Substitutions in an antibody Fv against a bacterial DUF4041 domain-containing protein

The target, whose residues are written without a prefix: MLDELADEFGYMQAGMELKKARERTRLMISTRTAATCDYVEAVRSMTAINFVADAFNGKVDTVLTNVKHDNYGTLAQQIKDAYALVNHLGKPFKDARILPEYLQARLEELHWATVAHELKMKEREWTCYI

The starting Fv, with heavy (H:) and light (L:) chains each numbered sequentially: VH: EVQLVESGGGLVQPGGSLRLSCAASGFFIIINIMSWVRQAPGKGLEWVATIFSDVDEIYYLDSVKGRFTISRDSSKNTLYLQMNSLRAEDTAVYYCAPLFSWPSNYWGQGTLVTVSS VL: DIQMTQSPSSLSASVGDRVTITCKASQNVKALLAWYQQKPGKAPKTLIYLAKLLATGVPSRFSGSGSGTDFTLTISSLQPEDFATYFCLQILSYPRTFGQGTKVEIK

All structures and binding outcomes here are predictions of a computer model, and none has been measured in an assay.

1. What does L:Y49H do to the starting design, where this framework tyrosine only grazes the target's helical residue L27? The mutant ranks worse, and the substitution is dropped. The model cannot place the histidine with confidence, so its contacts are unknown. A smaller, more polar ring may be a poorer neighbour for a leucine, though so light an original contact explains little.

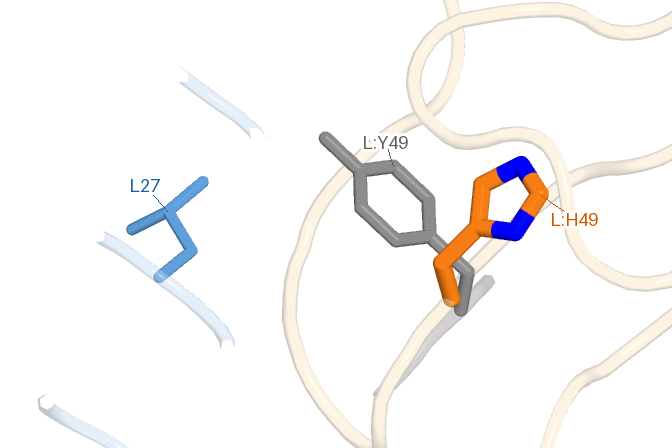
L:Y49H beside the target's L27, with the old side chain in gray, the new one in orange and target residues in blue. The close-ups each come from a single predicted structure, whose polar contacts are dashed; the text goes by what most predictions agree on, which may be fewer bonds.

2. H:F28, in CDR-H1, lies against the target's W112, so how does H:F28R fare? Predicted binding is much weaker, and phenylalanine stays. No reliable pose emerges for the arginine. The likely cost is the exchange of a rigid, nonpolar ring, well suited to a tryptophan surface, for a flexible, charged side chain that is harder to withdraw from water.

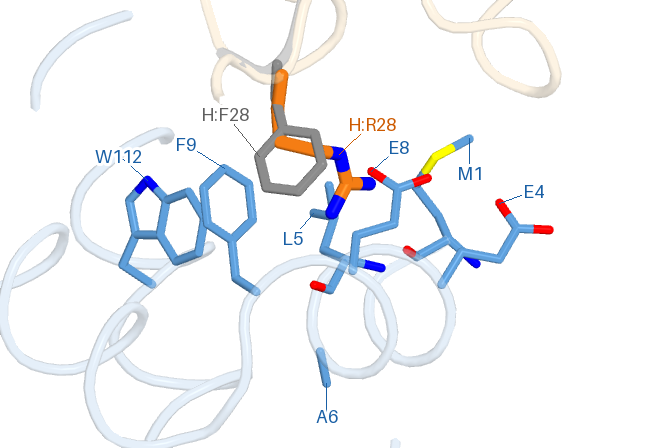
H:F28R laid onto the earlier design's pose, with target residues including L5, E8, F9 and W112.

3. In CDR-H3, H:F100 rests on the target's M28 and E101. What follows from H:F100Y? The mutant ranks about level with the starting design, which remains the current lead. Tyrosine touches the same residues, suggesting that the ring does the same job and the added hydroxyl finds nothing useful to do.

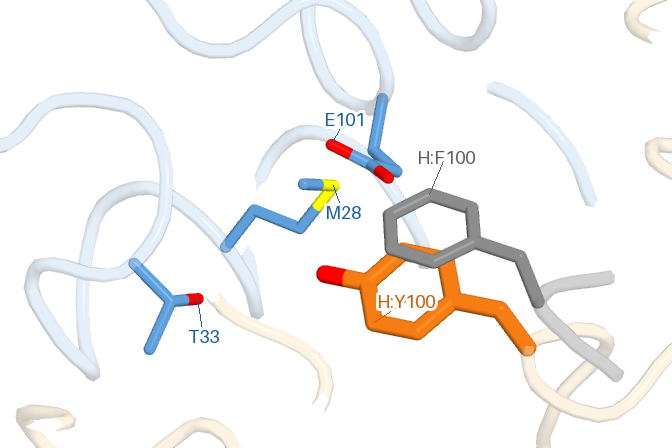
H:F100Y with the target's M28, T33 and E101.

4. What is the effect of L:L32I, at a CDR-L1 position where leucine contacts T33 in a target loop? The modelled interface deteriorates, so the substitution is not kept. The isoleucine's position is too uncertain to assign contacts. Since the two side chains are equally large and both nonpolar, shape is the probable cause: isoleucine branches next to the backbone, where there may be little room.

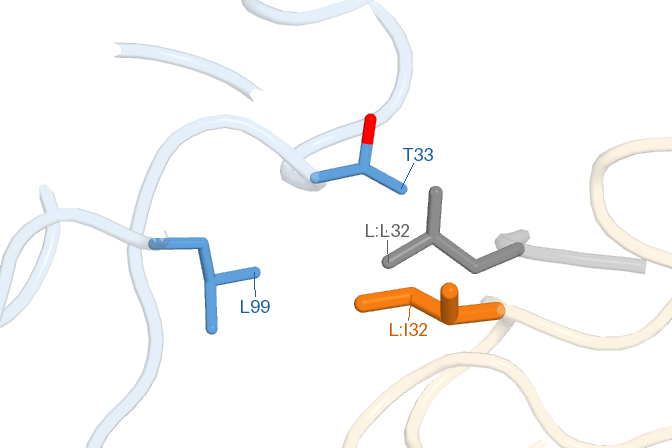
L:L32I with the target's T33 and L99.

5. How does H:F100L compare, with leucine replacing the ring that meets M28 and E101? This mutant is predicted to bind worse than the starting design and is set aside. It yields no trustworthy pose. Leucine may cover less of this surface than phenylalanine or tyrosine does, at least with the rest of the Fv as it now stands.

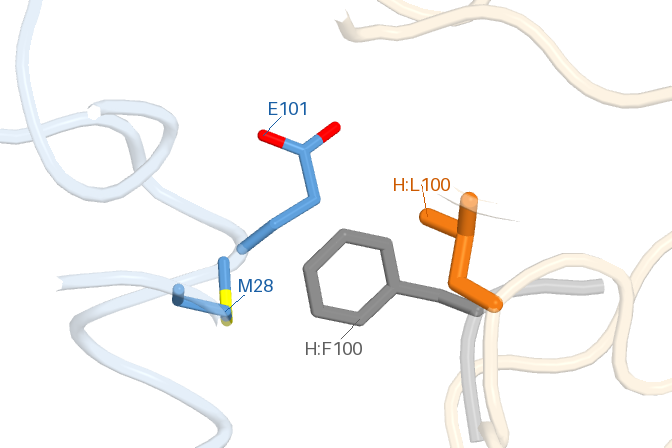
H:F100L in the starting design, with the target's M28 and E101.

6. H:I31, in CDR-H1, hydrogen-bonds to Q104 through its backbone and leans on H111 and W112, all in one target helix. What comes of H:I31V? The mutant ranks better and becomes the current lead. Valine makes only faint contact with Q104, E108 and W112, so the local contacts do not explain the gain. Farther away, L:K30 trades its packing on T36 for a hydrogen bond to S45, and L:L50 leaves L27. Losing a methyl group may let the whole Fv settle a little differently.

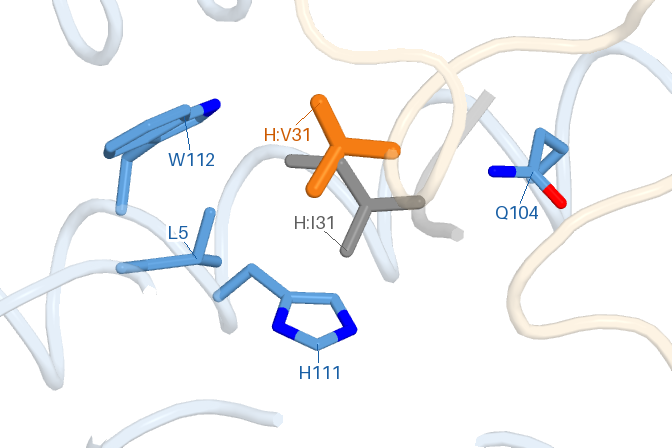
H:I31V with the target's L5, Q104, H111 and W112.

7. In the current lead, H:D54 of CDR-H2 hydrogen-bonds to Y72, makes backbone hydrogen bonds to K80 and Q104, and touches L107. Where does H:D54L leave the design? It is expected to be a stronger binder, and the leucine is carried forward. The new residue keeps the backbone bond to Q104 and nestles against Q104, L107 and E108. The bonds to Y72 and K80 disappear, as does a backbone bond from H:S53 to Q104. Nonpolar packing along the helix apparently outweighs those losses, and removing a negative charge near E108 may also help.

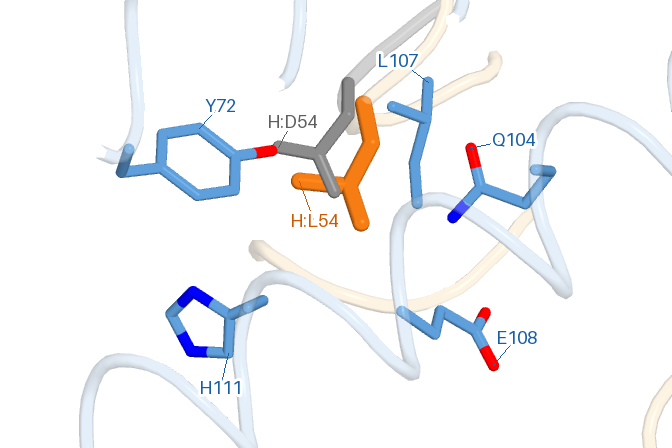
H:D54L with the target's Y72, Q104, L107, E108 and H111.

8. What does H:F100L do in a lead that now carries H:V31 and H:L54, with the phenylalanine still on M28 and E101? Predicted binding is essentially unchanged, and phenylalanine is retained. Leucine reaches E101 but no longer M28. The same substitution ranks worse in mutant 5, so its cost depends on the rest of the design. Perhaps the altered heavy chain now holds the pose well enough to spare the M28 contact.

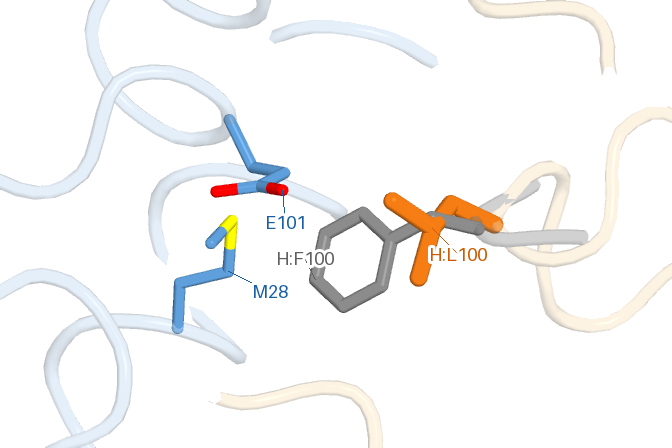
H:F100L in the design carrying H:V31 and H:L54, with the target's M28 and E101.

9. Next along CDR-H2, H:V55 touches the target's L103 and Q104. What happens with H:V55I? The modelled interface improves, making this mutant the current lead. Isoleucine stays on L103 and contacts P100 in place of Q104. Its extra methyl group probably gives a better fit to the nonpolar patch that the proline and leucine form.

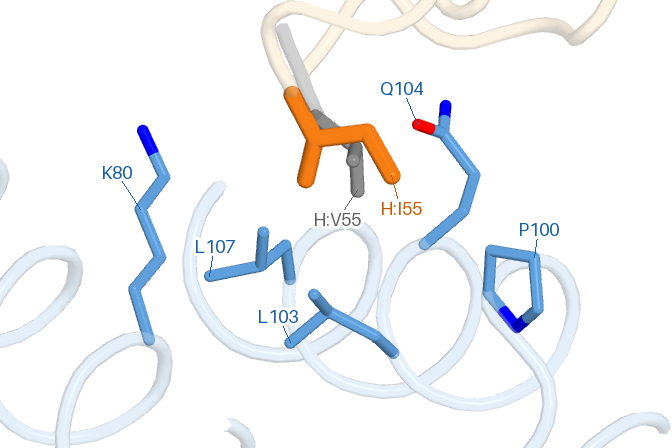
H:V55I with the target's K80, P100, L103, Q104 and L107.

10. How does the design respond to L:L53M, where the CDR-L2 leucine sits against the target's L27? The ranking hardly moves, and the current lead keeps its leucine. Methionine merely brushes L27. That a looser contact makes so little difference suggests this position contributes only modestly.

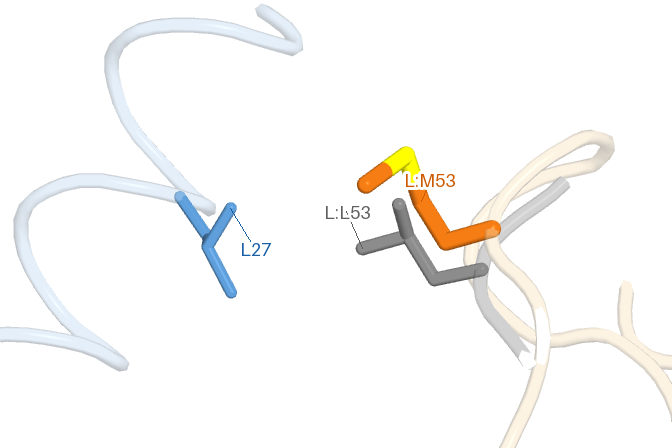
L:L53M with the target's L27.

11. H:F52, in CDR-H2, lies across P100, E101 and Q104. What is the result of H:F52W? The mutant is expected to be a far weaker binder and is discarded. Tryptophan touches the same residues, but its neighbours suffer: H:I33 comes off E101, and both H:S53 and the backbone of H:L54 lose hydrogen bonds to Q104. H:F28 picks up contacts with L5, E8 and F9, which do not compensate. The larger ring probably wedges the surrounding residues away from the helix.

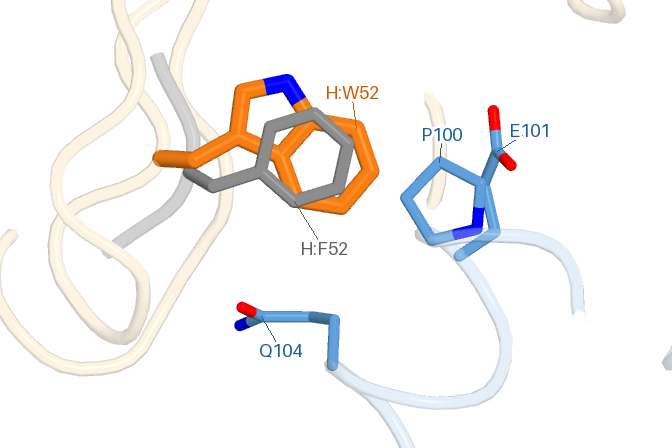
H:F52W with the target's P100, E101 and Q104.

12. What about H:S53T, at the CDR-H2 serine that hydrogen-bonds to Q104? Predicted binding is stronger, and threonine joins the current lead. The bond to Q104 survives and H:V31 now packs against E108, while H:F52 loses contact with Q104 and H:W102 loses a backbone hydrogen bond to R24. These mixed changes give no clear explanation. One possibility is that threonine's methyl group steadies the loop while its hydroxyl does the work of serine's.

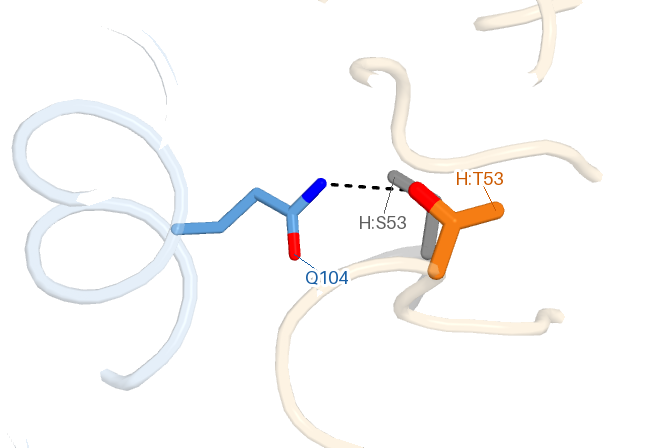
H:S53T with the target's Q104.

13. L:L32 still contacts the target's T33, so how does L:L32H turn out? This mutant is predicted to bind better and takes over as the current lead. Histidine remains on T33. Nearby, L:K30 switches its hydrogen bond from S45 to T36 and packs on I49, while across the interface H:F28 reaches F9. A flat, partly polar ring may suit this threonine-bearing loop. Like leucine, histidine also lacks the branch next to the backbone that may hamper isoleucine in mutant 4.

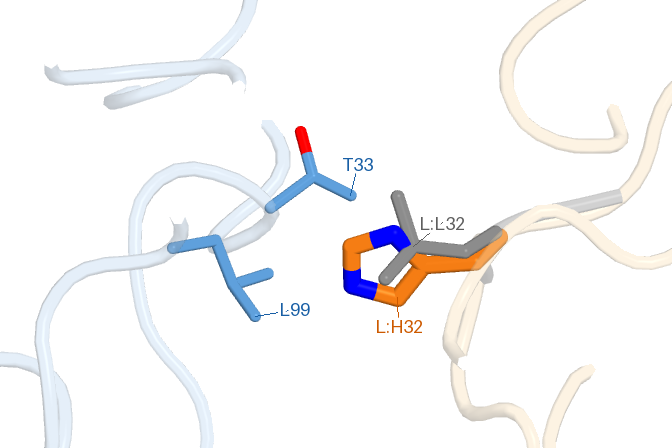
L:L32H with the target's T33 and L99.

14. In CDR-L2, L:L50 now rests against T31 and T33. What does L:L50T bring? The mutant ranks much the same as the current lead and is not adopted. Threonine touches both of the same residues. Elsewhere, H:W102 moves from M28 to E23 and L27, L:K30 gains packing on C37 but loses its bond to T36, and H:L54 loses a backbone bond to K80 that has re-formed in the current lead. The gains and losses seem to cancel, and the position apparently tolerates a smaller, more polar side chain.

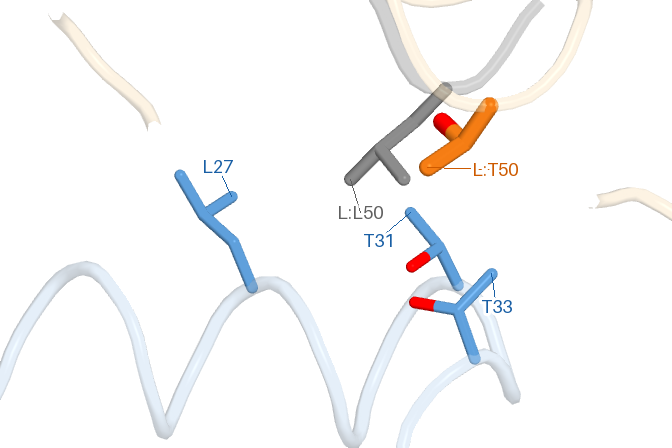
L:L50T with the target's L27, T31 and T33.

The best design overall is mutant 13, which carries H:I31V, H:S53T, H:D54L, H:V55I and L:L32H. It ranks far better than the starting design, and its interface is modelled with confidence.

Its sequence is: VH: EVQLVESGGGLVQPGGSLRLSCAASGFFIIVNIMSWVRQAPGKGLEWVATIFTLIDEIYYLDSVKGRFTISRDSSKNTLYLQMNSLRAEDTAVYYCAPLFSWPSNYWGQGTLVTVSS VL: DIQMTQSPSSLSASVGDRVTITCKASQNVKAHLAWYQQKPGKAPKTLIYLAKLLATGVPSRFSGSGSGTDFTLTISSLQPEDFATYFCLQILSYPRTFGQGTKVEIK

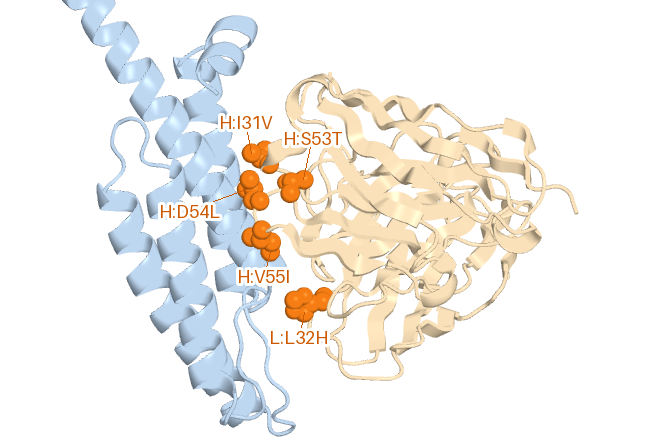
The whole final complex, with the target in pale blue, the binder in pale orange and the side chains that differ from the start as orange spheres.

What does this target want from a binder? The predictions favor a close fit along the helix from P100 to W112, supplied mostly by the heavy chain. Q104 takes hydrogen bonds from H:T53 and the backbones of H:V31 and H:L54. Around it, the preferred side chains are nonpolar and of the right size: valine at H:31, leucine at H:54 against L107 and E108, isoleucine at H:55 against P100 and L103, and phenylalanines at H:52 on P100 and E101 and at H:28 on F9 and W112. E101 also meets H:I33 and forms a salt bridge with L:R96, although neither position is varied here. It contacts H:100 as well, where an aromatic ring is the safer choice and leucine is tolerated only in the later design.

On the light chain, the predictions favor histidine at L:32 against T33 and tyrosine at L:49 against L27, with L:K30 hydrogen-bonding to T36 and the backbone of C37. L:50 and L:53 appear more forgiving. The choices that weaken predicted binding most are arginine at H:28 and the extra bulk of tryptophan at H:52. Isoleucine at L:32, histidine at L:49 and a return to aspartate at H:54 are also best avoided.